# Mutations in an antibody Fv against ribosomal protein bL12

The target is the bacterial large ribosomal subunit protein bL12.

Target sequence: MSKEDILEAIASMSVMEVVELIEAMEEKFGVTAAAAVAAAPAAGGDAGAAAEEQTEFDLVLTSFGEKKVAVIKAVRGMTGQGLKEAKESVESAPTTLKEGLSKDEAEELKKQLEEAGATVEVK

Starting Fv, with each chain numbered sequentially: VH: QVQLVQSGAEVKKPGASVKVSCKASGYTFTKETIHWVRQAPGQGLEWMGYIYAPDGNAKYNEKFRGKATMTSDTSASTAYMELSSLRSDDTAVYYCAREGDDGYALGYWGQGTTVTVSS VL: DIVMTQSPSTLSASVGDRVTITCKASQDVRGDLAWYQQKPGKAPKLLISDASKLQSGVPSRFSGSGSGTEFTLTISSLQPDDFATYFCQQIGYLPETFGQGTKLEIK

The predicted pose of the binder on its target:
């Protein structure tokens, strides 16, 4: 089965069928693709239909990496938490650090955390 | 080498304000937190708050809310603390300090700025 | 606010003595405790971080121990350079707070 055959099959699926396929892939490969559901291209392919643009974003710390102290300092600064709370948040990664951010705010904070050594998602 | 160099001593009258500067060198200013600590004559150390240079957000000890305003100028690698409505009991040495490289304790200190408030 | 209580407030000792300074926190601060040395007219100098981590350039006669609410700073054999005031600081909770200080004087 060629890659083009697979792509054509996916393109002919309903949104619900694509969701089921994603869940099966997550189970088979032991990964999470939660962001792929929000960006489902089949919905955008309908004539005249446009997906609503997301206006609020969450900042998720997925890993503190190898520079835990630097990441904790950054989290403390951006959240206003005390040191104990910031340590607990970072050590409990994956964790949501902030919710309801604009795209620009979320991307700026993501940049700061990545510069400190963290792995971060904007959802 | 990390250095914090503070502005010189100030003598002020009650009701005035003062802005103390803390110029940092020897590290990337936007990656570290600058704290302010005061020491009244013959007294111990008192934590006033800090500023996190990357976003300019300050966190204050509630005792100094409304008295102290902490800011930074990243282009000049300089932190500032302004004290308003000075009173005689604001007379103290004011230190800036940076957290250590692999910790949160204050590993690098400025030389201190003496502020004297007297009529 | 977490109150940090040092004891003693003043300590007289001779060169060569072993001295111990205690710092008690009013709440559990885990290991988020630092020790500083201050000489007259000078800025404080960090000696110990994380309750027990000796800072670079600090003589090995200095040591720290404890966790939670009770901490000690020990100088194993006092030297002339060690006569100063010592402060503990908790940094786990806002506002960060210092102990009132312990003045170590020559006997």
């Amino acid at each position: 089965m060629s890659k083009e055959d697979i792509l054509e099959a996916i393109a002919s699926m309903s949104v619900m069928e694509v969701v089921e396929l994603i869940e099966a892939m997550e189970e088979k490969f032991g990964v999470t693709a939660a962001a792929a559901v929000a960006a489902a291209p089949a919905a955008g392919g309908d004539a005249g239909a446009a997906a609503e643009e997301q206006t609020e974003f969450d900042l998720v710390l997925t890993s503190f990496g190898e520079k835990k102290v630097a990441v904790i300092k950054a989290v403390r600064g951006m959240t206003g938490q005390g040191l104990k709370e910031a340590k607990e948040s970072v050590e409990s990664a994956p964790t949501t650090l902030k919710e309801g951010l604009s795209k620009d705010e979320a991307e700026e904070l993501k940049k700061q955390l990545e510069e400190a050594g963290a792995t971060v998602e904007v959802k | 080498q990390v250095q914090l160099v503070q502005s010189g001593a100030e003598v002020k009258k009650p009701g005035a304000s003062v802005k103390v500067s803390c110029k940092a060198s020897g590290y990337t200013f936007t990656k570290e937190t600058i704290h302010w600590v005061r020491q009244a004559p013959g007294q111990g150390l008192e934590w006033m708050g800090y500023i996190y240079a990357p976003d300019g957000n300050a966190k204050y000890n509630e005792k100094f809310r409304g008295k102290a305003t902490m800011t930074s100028d990243t282009s000049a690698s300089t932190a500032y603390m302004e004290l308003s409505s000075l009173r005689s009991d604001d007379t103290a040495v004011y230190y800036c300090a940076r957290e250590g490289d692999d910790g949160y304790a204050l590993g690098y200190w400025g030389q201190g700025t003496t502020v004297t408030v007297s009529s | 606010d977490i109150v940090m209580t040092q004891s003693p407030s003043t300590l007289s000792a001779s060169v060569g003595d072993r001295v111990t300074i205690t710092c008690k926190a009013s709440q559990d601060v885990r290991g988020d405790l630092a020790w500083y040395q201050q000489k007259p007219g000078k800025a404080p100098k960090l000696l110990i971080s994380d309750a027990s981590k000796l800072q670079s350039g600090v003589p090995s006669r200095f040591s720290g121990s404890g966790s939670g609410t009770e901490f000690t700073l020990t100088i194993s054999s006092l030297q002339p350079d060690d006569f100063a005031t010592y402060f503990c600081q908790q940094i786990g909770y806002l506002p960060e707070t210092f102990g009132q200080g312990t003045k170590l004087e020559i006997k």

All structures and binding effects described here are computed predictions, and none has been measured.

## Heavy Y104I

Replacing Tyr104 in CDR-H3 with isoleucine gives a predicted loss. In the parent, here the starting design, the tyrosine lies against target Val69, Ile72, Lys73, Leu83 and Lys87. The mutant cannot be placed reliably on the target, but a shorter, branched side chain probably covers this patch less well than a ring.

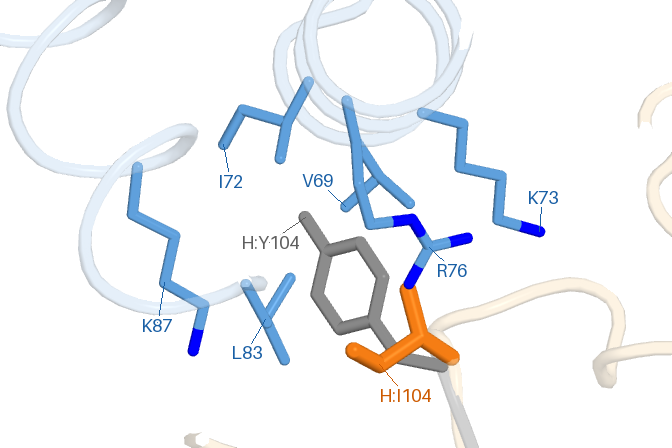
Heavy Y104I overlaid on the parent's pose, with the old side chain gray, the new one orange, and target Val69, Ile72, Lys73, Arg76, Leu83 and Lys87 blue. Dashes in these pictures mark polar contacts in a single prediction; the discussion ignores those that don't recur across predictions.

## Heavy E32F + Y52S

Together, heavy E32F and Y52S cause a large predicted loss. The parent's Glu32 in CDR-H1 forms a salt bridge with target Lys73, while Tyr52 in CDR-H2 rests on target Ala74 and Gly77. No dependable pose emerges for the mutant. Removing the charge, removing the ring or both could be responsible.

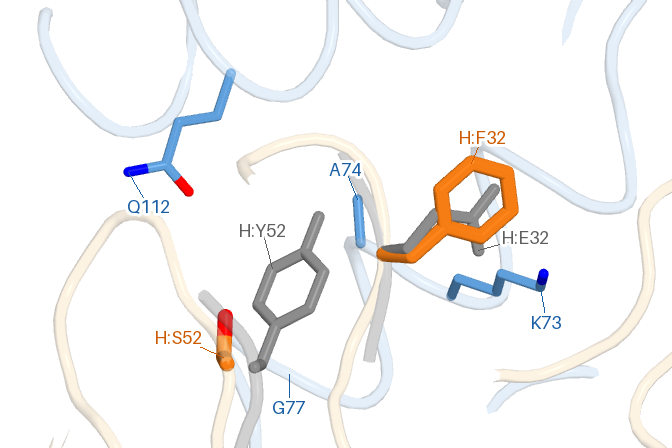
Heavy E32F + Y52S overlaid on the parent's pose, beside target Lys73, Ala74, Gly77 and Gln112.

## Heavy T33L + light G92S

Heavy T33L with light G92S produces a large predicted gain, and this mutant becomes the parent. In CDR-H1, Thr33 only grazes target Arg76, whereas Leu33 brushes Lys73, Arg76 and Gly77. In CDR-L3, Ser92 keeps the glycine's main-chain hydrogen bonding to the backbone of target Leu83 and Lys84.

New contacts also appear in CDR-H2: Tyr50 hydrogen-bonds to the backbone of target Arg76, Tyr52 reaches target Met78, and Pro54 meets target Gln112. Leucine may help seat the heavy chain against the helix, although neither mutation can be credited alone.

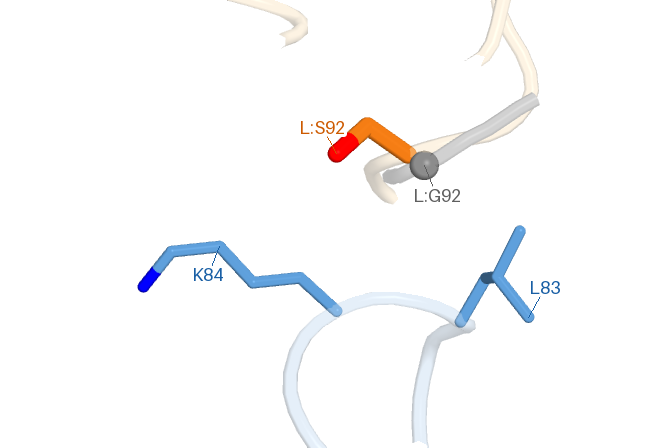
Light G92S beside target Leu83 and Lys84.

## Heavy L33D

Aspartate at heavy position 33 brings a large predicted loss. Leucine's light contacts with target Lys73, Arg76 and Gly77 give way to an uncertain pose. An acid might seem suited to these basic neighbours, but a carboxylate is costly to remove from water, and it may lack the geometry for a compensating salt bridge here.

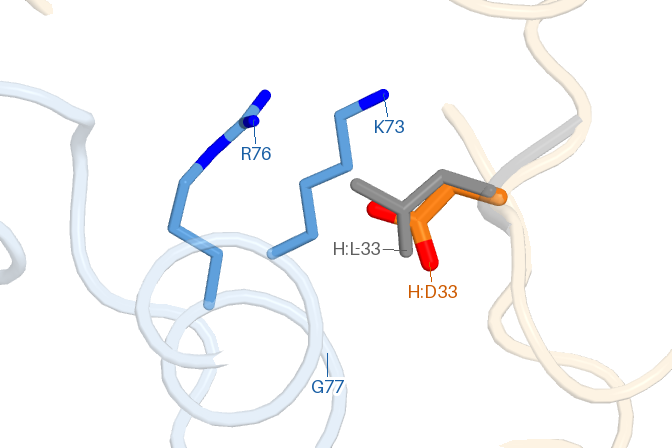
Heavy L33D overlaid on the parent's pose, near target Lys73, Arg76 and Gly77.

## Heavy Y104V

The heavy Y104V mutant shows a predicted loss. Valine retains contact with target Lys73 and Leu83 and picks up Arg76, but no longer reaches Val69, Ile72 or Lys87. As with isoleucine, hydrophobicity seems insufficient without the span of the tyrosine.

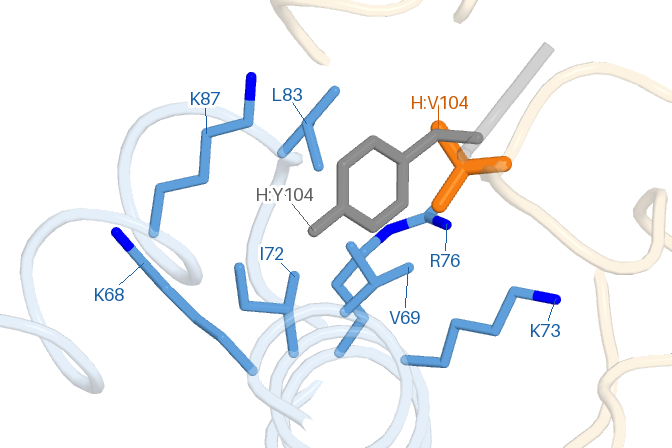
Heavy Y104V among target Lys68, Val69, Ile72, Lys73, Arg76, Leu83 and Lys87.

## Heavy G103K + Y104I

Combining heavy G103K and Y104I leads to a predicted loss. Lys103 preserves the glycine's backbone hydrogen bond to target Lys73, while Ile104 makes the same reduced set of contacts as valine. Heavy Arg98 also comes close to target Lys73, a potentially repulsive pairing. Y104I is unfavorable by itself in the starting design, so it may account for this result without any contribution from G103K.

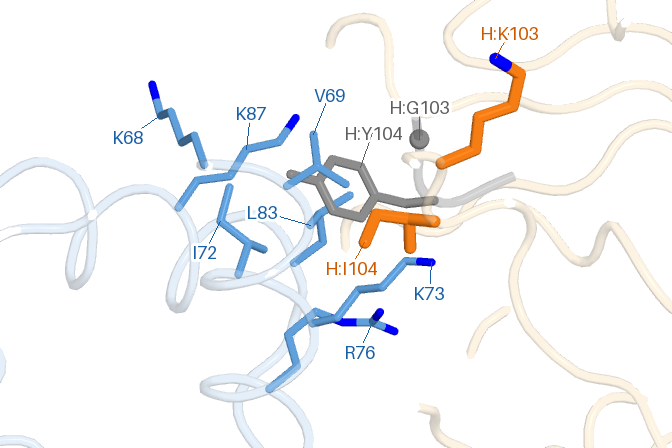
Heavy G103K + Y104I with target residues including Val69, Ile72, Lys73, Arg76 and Leu83.

## Heavy E99Y + D102I

The CDR-H3 pair E99Y + D102I results in a large predicted loss. Glu99 forms salt bridges with target Lys73 and Arg76. Tyrosine still touches the lysine and hydrogen-bonds to the arginine, but balances neither charge. Ile102 gives up the marginal contact of Asp102 with target Val69.

Elsewhere, heavy Leu33 settles onto target Gly77, but heavy Tyr52 leaves Ala74 and heavy Gly103 loses its bond to Lys73. Removing two acids beside a basic surface is a plausible cause, though their shares cannot be separated.

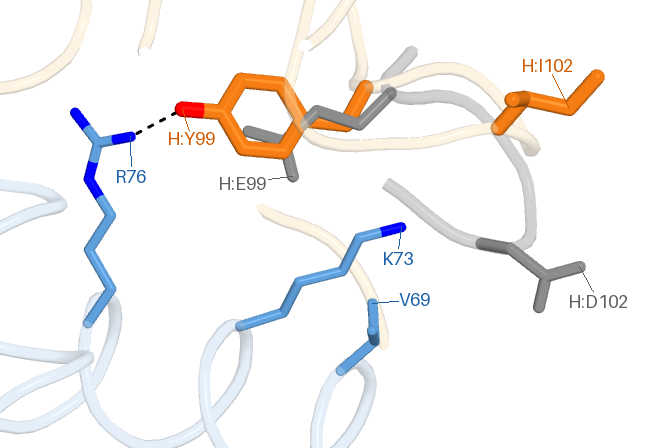
Heavy E99Y + D102I near target Val69, Lys73 and Arg76.

## Heavy L33T + Y52E

With heavy L33T + Y52E, the predicted loss is large. Position 33 reverts to threonine, and position 52 loses a tyrosine that covers target Ala74, Gly77 and Met78 and hydrogen-bonds to Gln112. The mutant's pose is unresolved. Glutamate is probably a poor match for that mostly nonpolar patch, and losing the leucine may add to the cost.

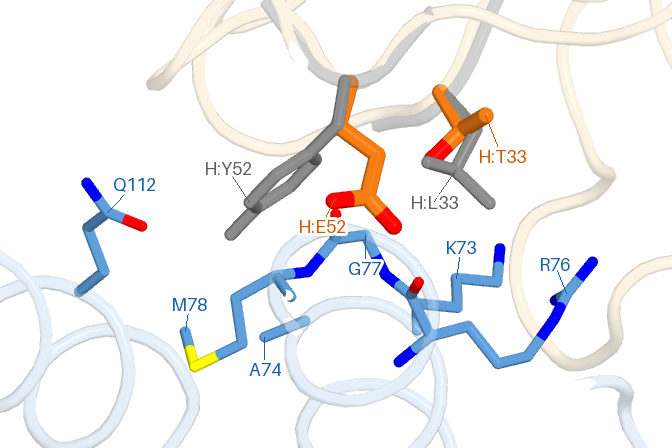
Heavy L33T + Y52E overlaid on the parent's pose, with target Lys73, Ala74, Arg76, Gly77, Met78 and Gln112.

## Heavy G103N

On its own, heavy G103N yields a predicted gain and is carried forward into the parent. Asparagine makes the same backbone hydrogen bond to target Lys73 as glycine, so the contacts do not explain the improvement. One possibility is that a less flexible residue steadies CDR-H3.

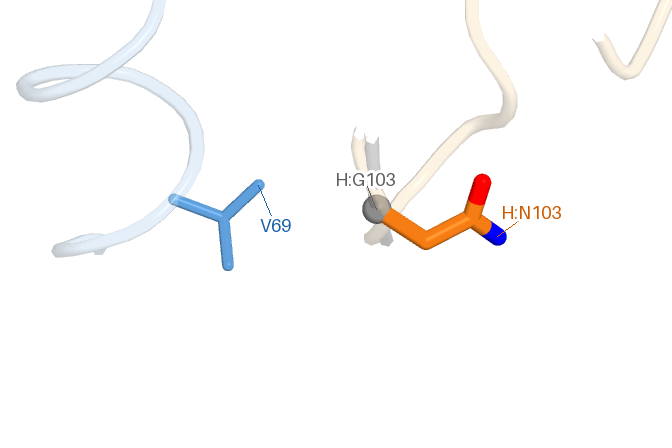
Heavy G103N near target Val69.

## Heavy L33D + D102H

Pairing heavy L33D with D102H incurs a large predicted loss. In the parent, Leu33 skims target Lys73, Arg76 and Gly77, and Asp102 just reaches Val69. The mutant has no trustworthy pose. Since L33D alone behaves similarly, the result says little about histidine at position 102.

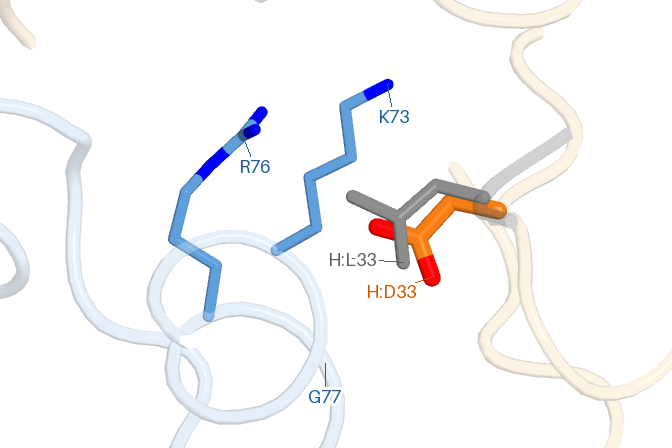
Heavy L33D overlaid on the parent's pose, beside target Lys73, Arg76 and Gly77.

## Heavy E32Y + N103Y

Tyrosines at heavy positions 32 and 103 give a predicted loss. Tyr32 lies against target Lys73 but cannot replace the salt bridge made by Glu32. Tyr103 keeps the backbone hydrogen bond to that lysine. The missing charge pair is a likely contributor, although replacing the favorable Asn103 may also matter.

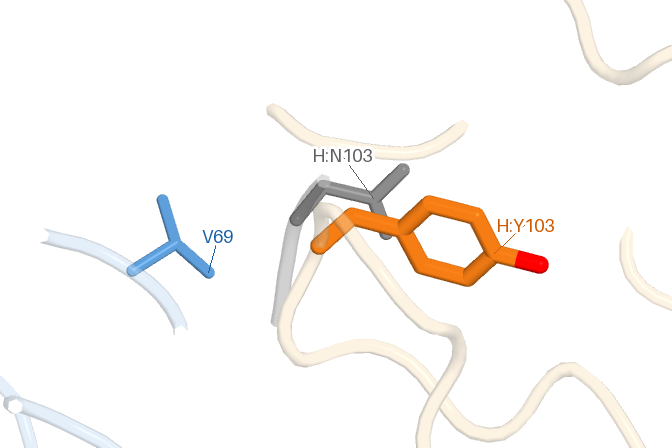
Heavy N103Y near target Val69.

## Heavy P54H + N103W

For heavy P54H + N103W, the outcome is a predicted loss. His54 maintains the proline's contact with target Gln112 and adds a hydrogen bond, and Trp103 retains the backbone bond to target Lys73. Heavy Glu99, however, loses its salt bridge to that lysine. The cause is unclear, but an extra hydrogen bond evidently does not ensure a better design.

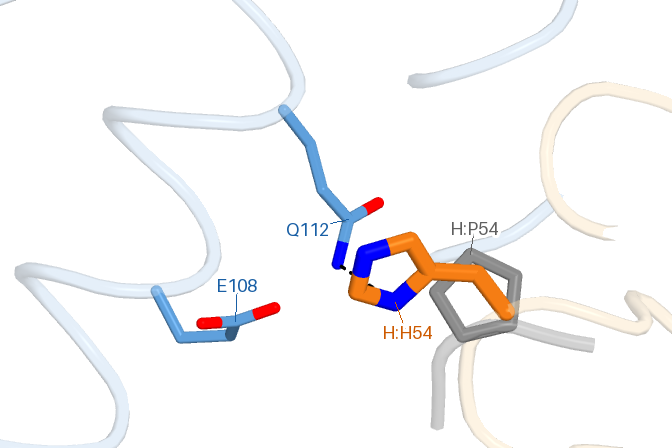
Heavy P54H beside target Glu108 and Gln112.

## Light R30D + Y93D

Light R30D + Y93D leaves predicted binding essentially unchanged, and the parent is retained. Arg30 in CDR-L1 leans on target Lys84, with its positive charge near both Lys84 and Lys87, whereas Asp30 hardly reaches Lys84. In CDR-L3, Tyr93 also rests on Lys84, but Asp93 has no persistent contact. Relief of repulsion may offset the lost packing, or both positions may matter little.

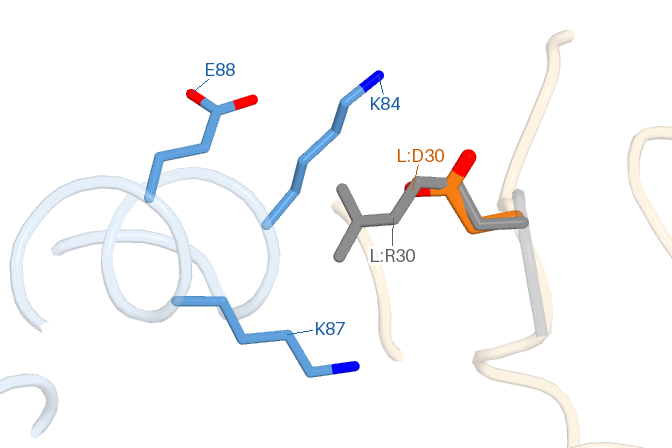
Light R30D near target Lys84, Lys87 and Glu88.

## Light I91L + Y93A

The light I91L + Y93A mutant is predicted to be about neutral and is not carried forward. Leu91 contacts target Leu83 as isoleucine does, while Ala93 loses the tyrosine's contact with Lys84. This again suggests that the ring at light position 93 contributes little.

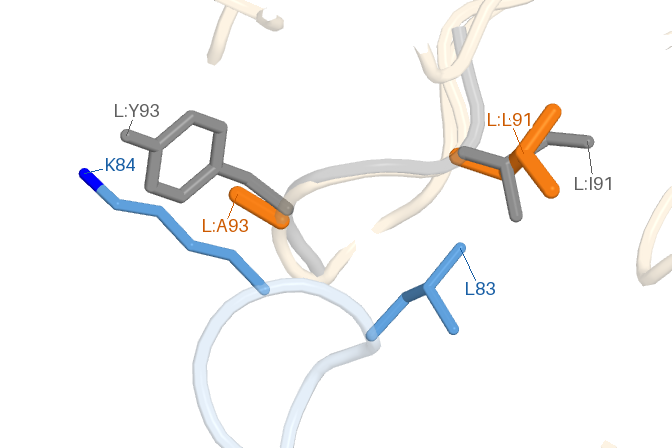
Light I91L + Y93A beside target Leu83 and Lys84.

## Heavy Y52W + G100Q

Heavy Y52W + G100Q gives a predicted gain, and both mutations are kept. Trp52 preserves the contacts with target Ala74 and Gly77 and the hydrogen bond to Gln112, while exchanging Met78 for Lys73. Gln100 in CDR-H3 retains the glycine's backbone bond to target Lys73.

The gain comes despite the loss of the hydrogen bond from heavy Tyr50 to target Arg76, and of the links to Lys73 through the heavy Glu99 salt bridge and the heavy Asn103 backbone. The broader indole may fit the helix better, or glutamine may stiffen its loop; this pair does not distinguish the two.

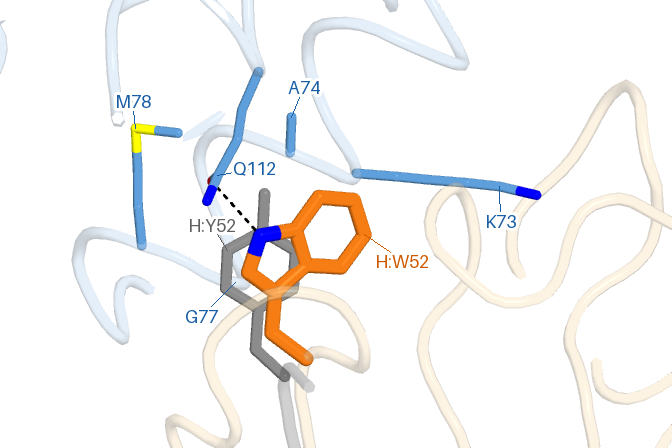
Heavy Y52W with target Lys73, Ala74, Gly77, Met78 and Gln112.

## Heavy T33L + Y52W + G100Q + G103N + light G92S

The best design overall combines these mutations and shows a large predicted gain over the start.

Final sequence: VH: QVQLVQSGAEVKKPGASVKVSCKASGYTFTKELIHWVRQAPGQGLEWMGYIWAPDGNAKYNEKFRGKATMTSDTSASTAYMELSSLRSDDTAVYYCAREQDDNYALGYWGQGTTVTVSS VL: DIVMTQSPSTLSASVGDRVTITCKASQDVRGDLAWYQQKPGKAPKLLISDASKLQSGVPSRFSGSGSGTEFTLTISSLQPDDFATYFCQQISYLPETFGQGTKLEIK

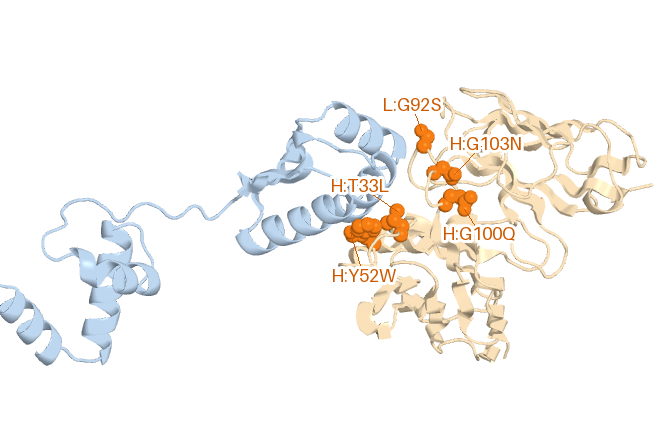
The whole final complex, with the target pale blue, the binder pale orange and side chains that differ from the start as orange spheres.

## What bL12 wants from a binder

The predictions favor large aromatic side chains against the target's helices. Heavy Tyr104 spans Val69, Ile72, Lys73, Leu83 and Lys87, and both valine and isoleucine serve less well there. At heavy position 52, the better designs lay tryptophan or tyrosine over the small Ala74 and Gly77. Serine and glutamate look unfavorable, although each appears only alongside another mutation.

They also favor well-placed acids, with heavy Glu32 paired to target Lys73 and heavy Glu99 to Arg76. Acid is not welcome everywhere near these charges: the best designs have leucine at heavy position 33, where aspartate should be avoided. Asparagine is preferred to glycine at heavy position 103, for reasons the contacts leave open.

In the modelled light chain, Asp32 and Glu96 pair with target Lys87 and Arg76, respectively, though neither is tested by mutation. An aliphatic side chain at light position 91 meets target Leu83, and the backbone of light Ser92 bonds to Leu83 and Lys84. Light positions 30 and 93 appear the most tolerant of change.